The target is a bacterial response regulatory domain-containing protein.

Target sequence: MLLECSVEAARAMAYRILVVEDETETRELLTVTLGLHGHHVETAEDGRAALELLARRSYDVILSNLRMPGMNGEDLYRRVEHGWPHLAPRFVFVTGEKSGGFQTQYGGRSVPVLTKPYSPERLRQVIEDVVARDV

Starting binder sequence: QEDEKGLRRELLKFLRKAKEYREDPERFIREYAEDMEEFFAKAKENFPELQEAYEEFKDSGTPEAFEAFAMAFFFMRR

Computed backbone of the complex, before any changes:
């Protein structure tokens, strides 16, 4: 059977992921681990840097810390919702907080939250989940 | 604090090496298993909350267990 050799199958395994994370070593961890699964990863240290990349490149998924210095993840999401609405369904918040004063509902959309500590399997699953939402 | 920073740096070296073996991560594990086990044992002695992840890697020796240890290390105390 030759179905697994299709260009579509190859594209389904390799996503372009923007990681927005203020800690340098965590950016490096995610670059390596997601790369081991075949993804193309670019990183930004804050929301402003993320917006600069979004203006120049296309992405399939955005993984952003909820809390970070400067433009936080909620502010970044609202900017993405306005400027790149096709990516709003592909946005995931990452947080170390178990609960707190943050909103997960935006304009009738539930934004997935990935809570630290998370496993590689949970990370893979959340990426697959958000990509599947807009088929 | 400085011990954690040094241990993080060593773990990043393993992560970067693992990237070079992305086509055959099982080979990465086979070639670096003793070095990784020694490093993980040292890390677990400094951070006992890593005990379960260390035992999982020692028992299975899989790329998945290596990734799980790395994430546990980086996300502990966060």
């Amino acid at each position: 059977m030759l179905l697994e050799c299709s260009v579509e199958a190859a594209r389904a395994m390799a996503y372009r992921i923007l990681v927005v994370e203020d800690e340098t070593e965590t950016r490096e961890l995610l670059t390596v681990t997601l790369g081991l699964h075949g993804h193309h990863v670019e990183t930004a240290e804050d929301g402003r840097a993320a917006l600069e990349l979004l203006a120049r490149r296309s992405y399939d998924v955005i993984l952003s810390n909820l809390r970070m210095p400067g433009m936080n993840g909620e502010d970044l999401y609202r900017r993405v919702e306005h400027g790149w609405p096709h990516l709003a369904p592909r946005f995931v918040f990452v947080t170390g907080e178990k609960s707190g004063g943050f909103q997960t509902q935006y304009g009738g959309r539930s934004v997935p939250v990935l809570t630290k500590p998370y496993s590689p399997e949970r990370l893979r699953q959340v990426i697959e989940d958000v990509v599947a939402r807009d088929v | 604090q400085e011990d954690e920073k040094g241990l993080r740096r060593e773990l990043l070296k393993f992560l970067r090496k693992a990237k070079e073996y992305r086509e055959d991560p099982e080979r990465f594990i086979r070639e670096y298993a003793e070095d990784m086990e020694e490093f993980f044992a040292k890390a677990k002695e400094n951070f006992p909350e890593l005990q379960e992840a260390y035992e999982e890697f020692k028992d299975s020796g899989t790329p998945e267990a290596f990734e799980a240890f790395a994430m546990a290390f980086f996300f502990m105390r966060r």

Every structure and outcome here comes from prediction rather than measurement.

## Round 1: R78A

Judge the binder's R78A variant: does predicted binding drop? No, it holds steady. R78, at the binder's tail, forms a salt bridge with the target's E23 but also lies near its positively charged K116. Alanine makes no lasting contact, so the lost attraction and repulsion may roughly cancel. The starting design remains the parent sequence, the best so far and the basis for the next round.

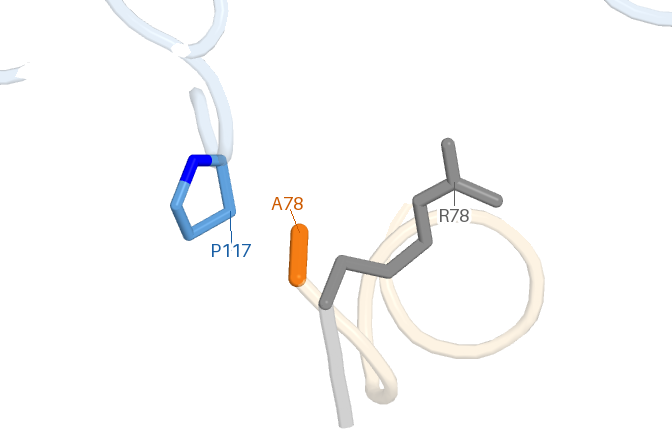
R78A near the target's P117, with the old binder laid onto the new pose, the old side chain gray, the new one orange and target residues blue. In every panel, a dashed line is a polar contact in that particular model; only those that persist from model to model count as bonds in the text.

## Round 2: L15N

Is L15N predicted to be a favourable change? No, it is strongly unfavourable. L15, in the binder's first helix, rests against the target's L29 and V32. With asparagine, no reliable pose emerges, probably because a polar amide is poorly suited to this greasy patch. Leucine stays.

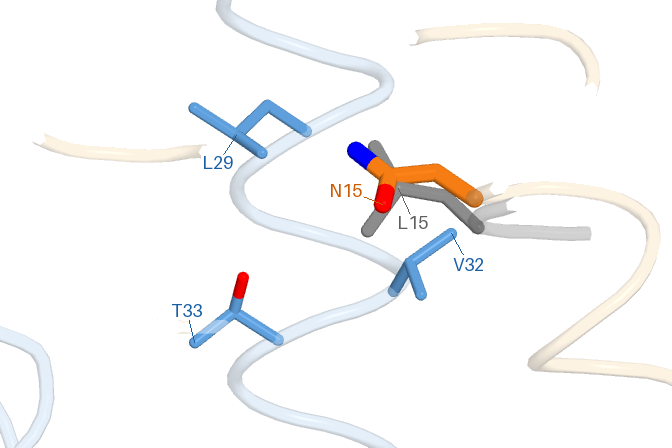
L15N beside the target's L29, V32 and T33.

## Round 3: K19Y and M71F

Which direction does predicted binding move with K19Y and M71F? Upward. In the first helix, K19 only grazes the target's T31 and V32, whereas tyrosine lies against its G35. In the fourth helix, F71 keeps methionine's contacts with the target's T33, Y118, S119 and P120 and adds L29 and L123. The binder's F75 also reaches the target's T26.

Both rings plausibly cover more hydrophobic surface, though their contributions cannot be separated. Both enter the parent sequence.

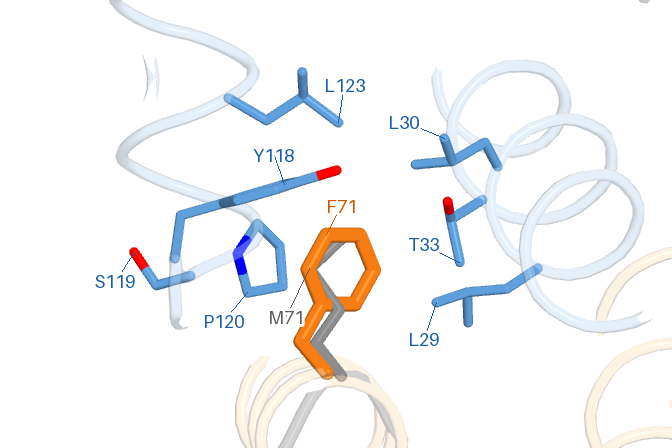
M71F among the target's L29, L30, T33, Y118, S119, P120 and L123.

## Round 4: F75H

What consequence does F75H have for modelled binding? It becomes weaker. F75, in the fourth helix, spans the target's helical T26 and L29 and its loop residues K116, P117 and Y118. Histidine keeps the loop contacts and hydrogen-bonds to the Y118 backbone, but loses T26 and L29. The new bond apparently does not repay the lost packing here, and F75 is retained.

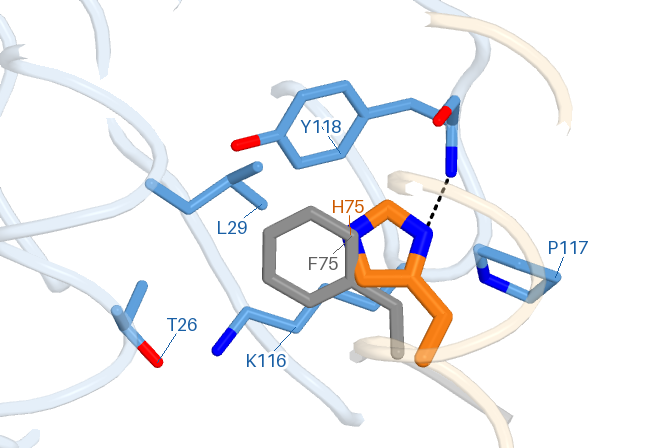
F75H with the target's T26, L29, K116, P117 and Y118.

## Round 5: P63Q

Does predicted binding fall with P63Q? No, it climbs. P63, early in the fourth helix, has no consistent contact with the target, and glutamine only brushes the target's L36. So light a touch hardly explains the gain, and a change in the local backbone may contribute. Q63 is carried forward.

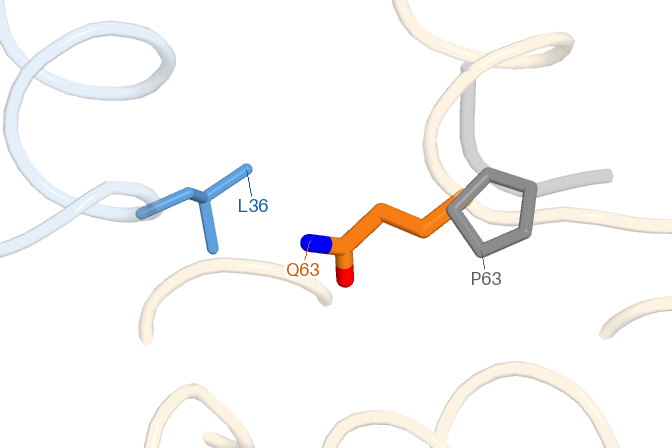
P63Q near the target's L36.

## Round 6: R9K and E67L

Could you say whether R9K with E67L is favourable? Yes, the prediction is favourable. In the first helix, R9 skims the target's E25, and lysine makes no regular contact. In the fourth, E67 hydrogen-bonds to the target's H37 and packs against H37 and P120. Leucine gives up H37 and nestles against L36 and P120, nonpolar neighbours that should suit it.

The binder's A68 now meets the target's P120, and its E64 pairs with the target's R124 while approaching the like-charged E121. The binder's R8, A18 and F75 lose contact with the target's E23, L36 and L29, respectively. Neither substitution can be credited alone, and both join the parent sequence.

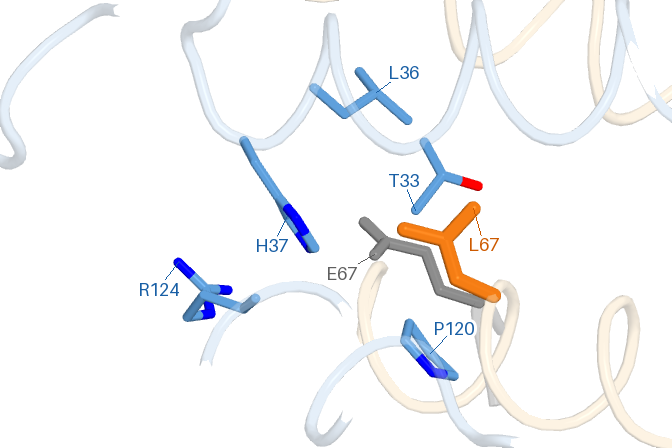
E67L with the target's T33, L36, H37, P120 and R124.

## Round 7: R78Q

Which way does R78Q move computed binding? Nowhere; it stays about flat. In this parent sequence, R78 has only glancing contact with the target's E23, G96 and K116. Glutamine leans on K116 and hydrogen-bonds to it, but a bond at the flexible tail may be worth little. R78 stays.

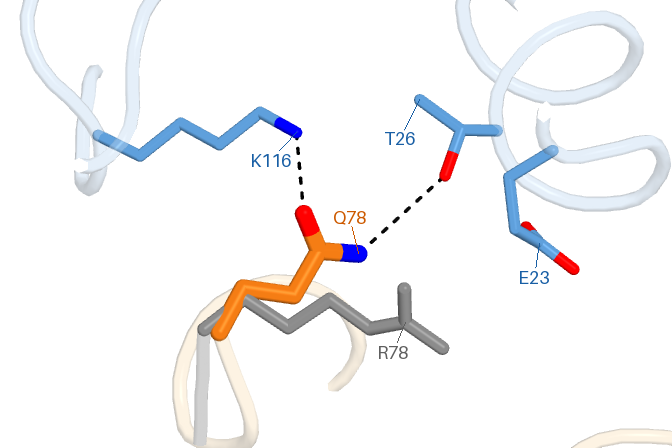
R78Q near the target's E23, T26 and K116.

## Round 8: L67R and F75L

What do L67R and F75L do to predicted binding? It becomes much weaker. L67 packs against the target's L36 and P120, and F75 against its T26 and the loop from K116 to Y118. The variant has no dependable pose. A charge in a nonpolar site, the loss of a broad ring, or both could be responsible. Neither is kept.

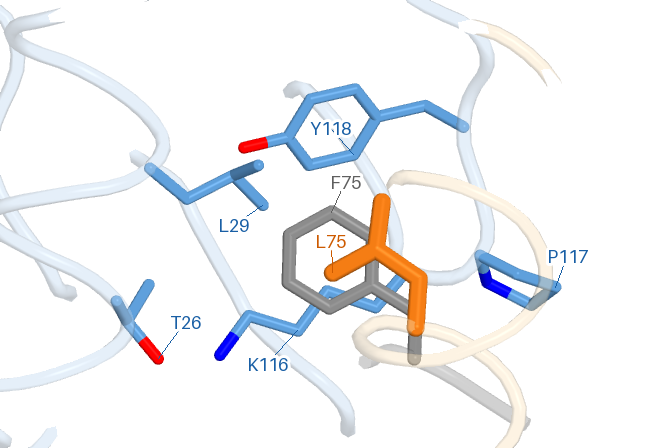
F75L with the target's T26, L29, K116, P117 and Y118.

## Round 9: A33G

Judge the A33G variant: does modelled binding drop? No, it holds steady. Position 33 lies in the binder's second helix, and neither alanine nor glycine engages the target. Glycine can loosen a helix, but no cost shows here. The parent sequence is unchanged.

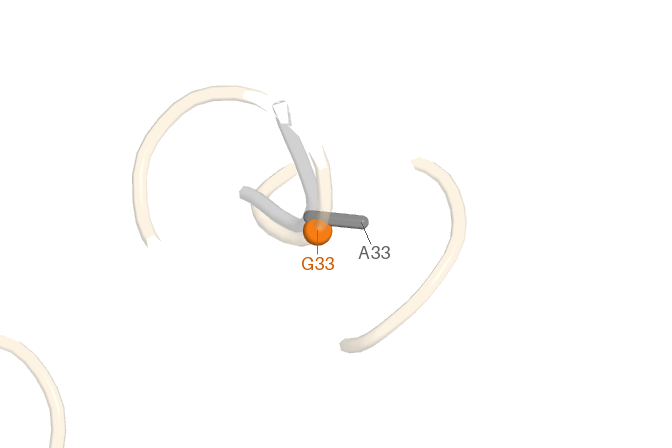
A33G, with no target residue close enough to draw.

## Round 10: F71E and R78W

Are F71E and R78W expected to favour binding? No, they are strongly unfavourable. F71 fills a largely hydrophobic site formed by the target's L29, L30, T33, Y118, S119, P120 and L123. Of these, glutamate keeps only P120, instead hydrogen-bonding to H37 and forming a salt bridge with R124. W78 trades arginine's faint contacts for the target's L29.

The pose shifts, separating the binder's Q63 from the target's L36 and its E64 from E121 and R124. Vacating the hydrophobic site is a likely cause, although tryptophan may share the blame. Both are discarded.

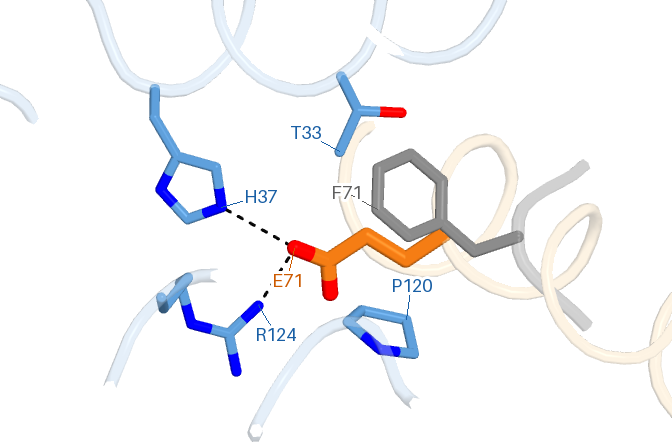
F71E with the target's T33, H37, P120 and R124, the old binder laid onto the new pose.

## Round 11: R30E

In which direction does R30E take predicted binding? Neither; it stays about level. This second-helix position makes no sustained target contact as arginine or glutamate, which probably explains why reversing its charge matters so little. R30 remains.

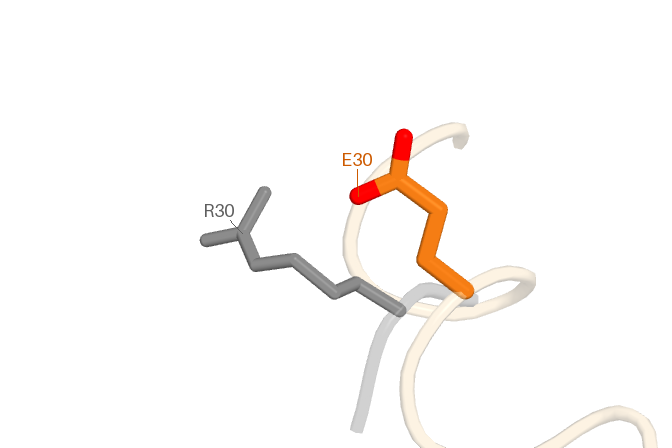
R30E, with no target residue near enough to show.

## Round 12: L15A and A68D

What consequence do L15A and A68D have for computed binding? Essentially none. A15 keeps the target's V32 but loses L29. D68, in the fourth helix, only grazes the target's P120, where alanine packed, and the binder's E64 loses its salt bridge to the target's R124.

Meanwhile, the binder's L12 reaches the target's L29, Y19 reaches L36, and R8 pairs with E23, perhaps compensating. Compared with round 2, this suggests position 15 tolerates a small nonpolar residue better than a polar one. The parent sequence stands.

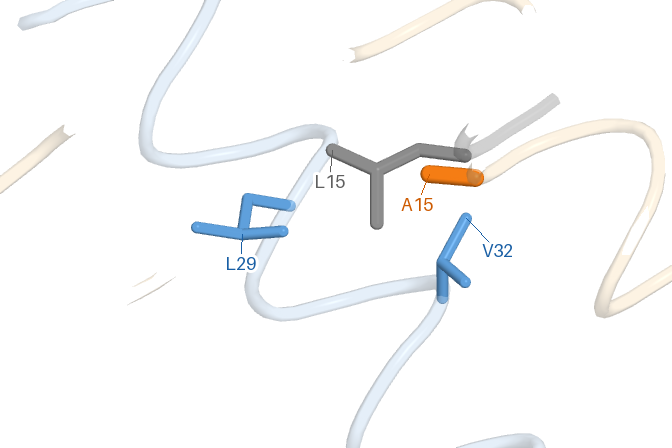
L15A beside the target's L29 and V32.

## Round 13: F75Q and R78L

Does predicted binding drop with F75Q and R78L? No, it holds steady. Q75 loses the target's T26 and K116, keeps P117 and Y118, and hydrogen-bonds to the Y118 backbone. L78 packs against K116, which arginine only brushed. Histidine made a similar bond in round 4 and fared worse, so L78 may be compensating, but glutamine is not tested alone. Neither is adopted.

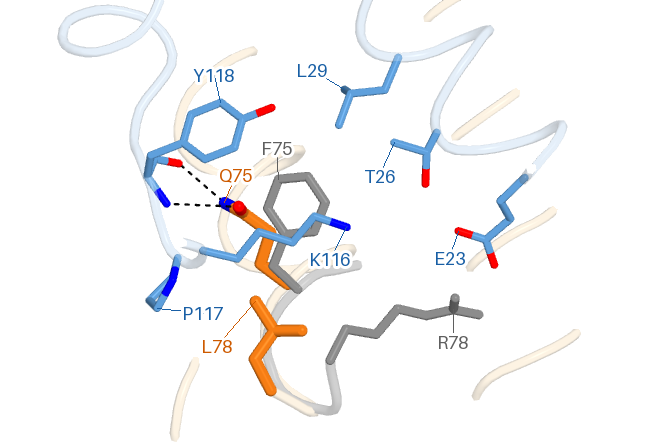
F75Q and R78L with the target's E23, T26, L29, K116, P117 and Y118.

## Round 14: F75S

Would you call F75S favourable? No, it is predicted to be unfavourable. Serine touches only the target's P117, giving up phenylalanine's contacts with T26, K116 and Y118. It seems too short to cover this surface, and F75 stays.

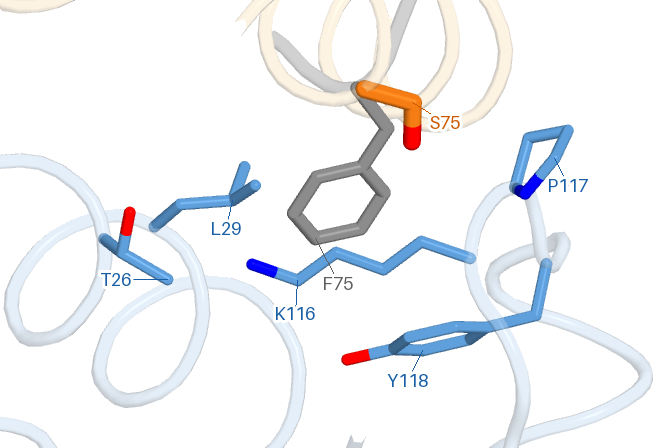
F75S with the target's T26, L29, K116, P117 and Y118.

## Round 15: L12F and R78K

Where does modelled binding go with L12F and R78K? It stays about flat. In the first helix, F12 keeps leucine's contacts with the target's E25 and E28 and adds L29, while K78 loses arginine's light contacts. The pose shifts: the binder's F74 gains the target's T26 and F75 gains L29, but F71 loses L30 and L123. Gains and losses appear to balance, and the parent sequence is kept.

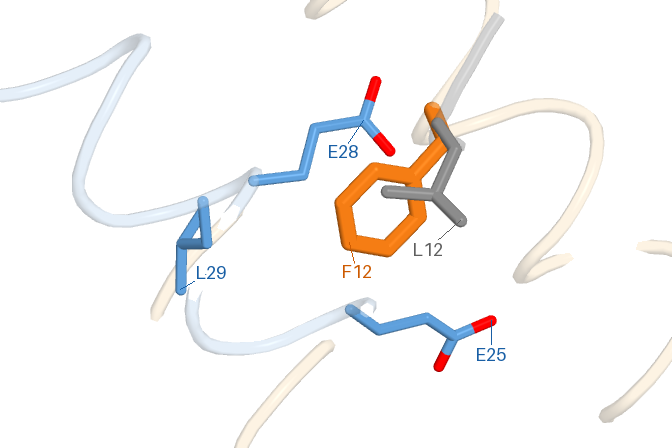
L12F beside the target's E25, E28 and L29.

## Round 16: L12N and A68V

How do L12N and A68V affect predicted binding? It weakens. L12 lies along the target's E25 and E28, which asparagine hardly reaches. V68 meets the target's P120 as alanine did, and the binder's F71 loses the target's L30. Thinner packing at position 12 or extra bulk at 68 could explain the decline. Neither goes forward.

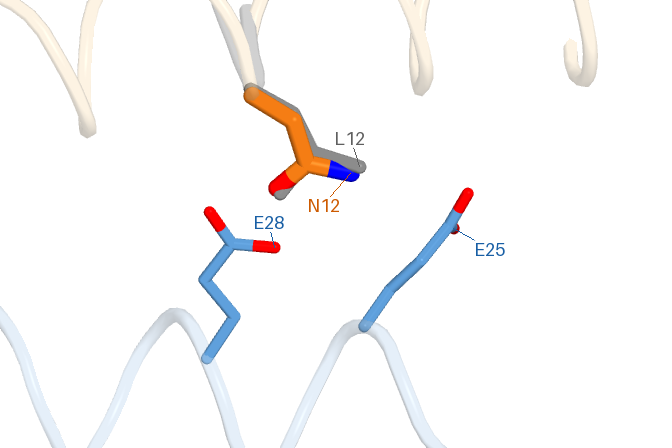
L12N beside the target's E25 and E28.

## Round 17: F71V

Judge the F71V variant: does computed binding drop? Yes, sharply. Valine keeps the target's L29 and P120 but loses L30, T33, Y118, S119 and L123, and the pose shifts. Since valine is also hydrophobic, this lone substitution suggests that the site needs size and reach as well. F71 is retained.

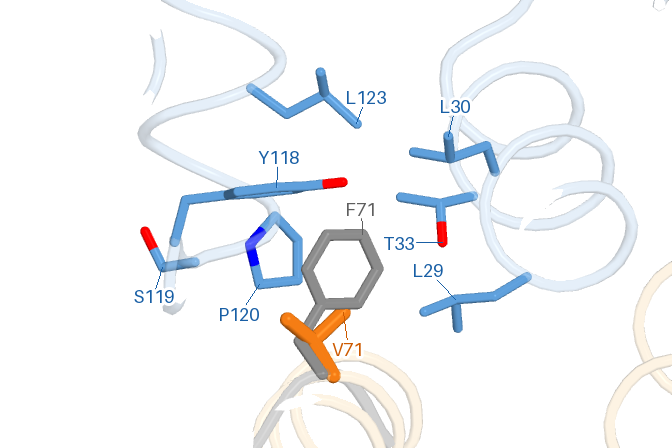
F71V among the target's L29, L30, T33, Y118, S119, P120 and L123.

## Round 18: E64L and F75I

Is E64L with F75I favourable in the prediction? No, it is markedly unfavourable. Leucine at 64 has no stable contact, removing both the salt bridge to the target's R124 and the repulsion from its E121. I75 keeps the target's K116 and Y118 and gains L29, but loses T26 and P117.

The binder's R22 and M76 pick up the target's L36 and P117, respectively, while its R16 leaves E28 and its L67 and A68 leave P120. The interface seems to loosen in several places, and both substitutions are dropped.

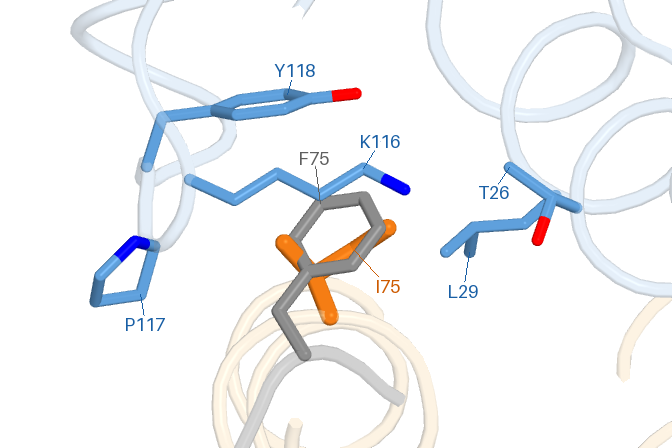
F75I with the target's T26, L29, K116, P117 and Y118.

## Round 19: F75I and R78Y

Which direction does predicted binding move with F75I and R78Y? Downward. I75 contacts the target's L29, P117 and Y118 but loses T26 and K116, and Y78 finds no steady partner. The binder's M76 gains the target's P117, its F71 loses L30, and its E64 moves away from E121. Isoleucine appears in both this decline and the previous one, suggesting that its branched shape replaces the ring poorly, though it is never tested alone. The parent sequence stays.

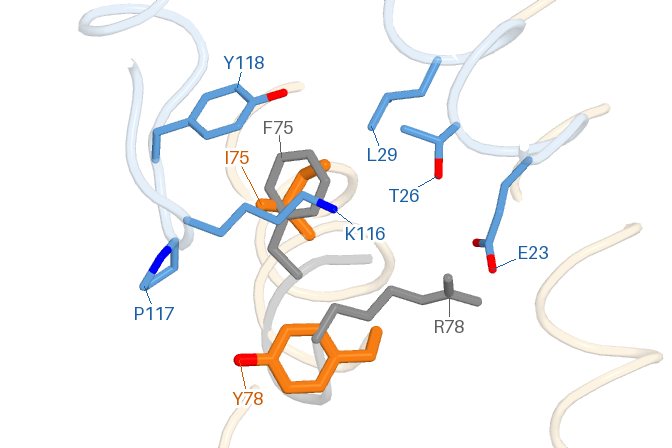
F75I and R78Y with the target's E23, T26, L29, K116, P117 and Y118.

## What this target wants

The best design is the parent sequence from round 6, carrying R9K, K19Y, P63Q, E67L and M71F. It is predicted to bind far better than the starting design, with a confidently modelled interface.

Final binder sequence: QEDEKGLRKELLKFLRKAYEYREDPERFIREYAEDMEEFFAKAKENFPELQEAYEEFKDSGTQEAFLAFAFAFFFMRR

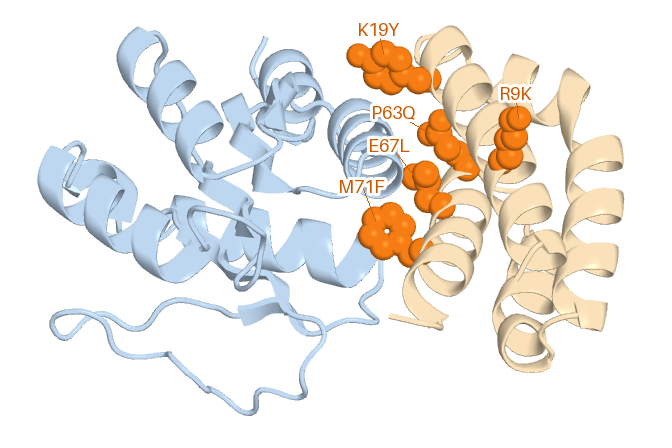
The final complex, with the target pale blue, the binder pale orange and side chains that differ from the start as orange spheres.

The predictions favour a hydrophobic interface carried by the binder's first and fourth helices. Position 71 wants a large nonpolar side chain, with phenylalanine filling the space between the target's L29, T33, Y118, P120 and L123. Phenylalanine also suits position 75, spanning the target's T26 and its loop from K116 to Y118; glutamine matches it only in a variant that also has L78.

Around this core, the favoured design sets L67 against the target's L36 and P120, L15 against L29 and V32, L12 along E25 and E28, and Y19 over V32 and G35. Glutamine is preferred to proline at 63. At the edges, the binder's R8, R16 and E64 form salt bridges with the target's E25, E28 and R124, respectively, though their individual worth is untested.

The predictions argue against valine at 71, asparagine at 15, and serine or histidine at 75. Paired substitutions also cast doubt on charges at 67 and 71, asparagine at 12, and leucine or isoleucine at 75. Changes at 30, 33 and 78 alone offer no predicted gain, and new hydrogen bonds generally appear to be a poor trade for broad hydrophobic packing.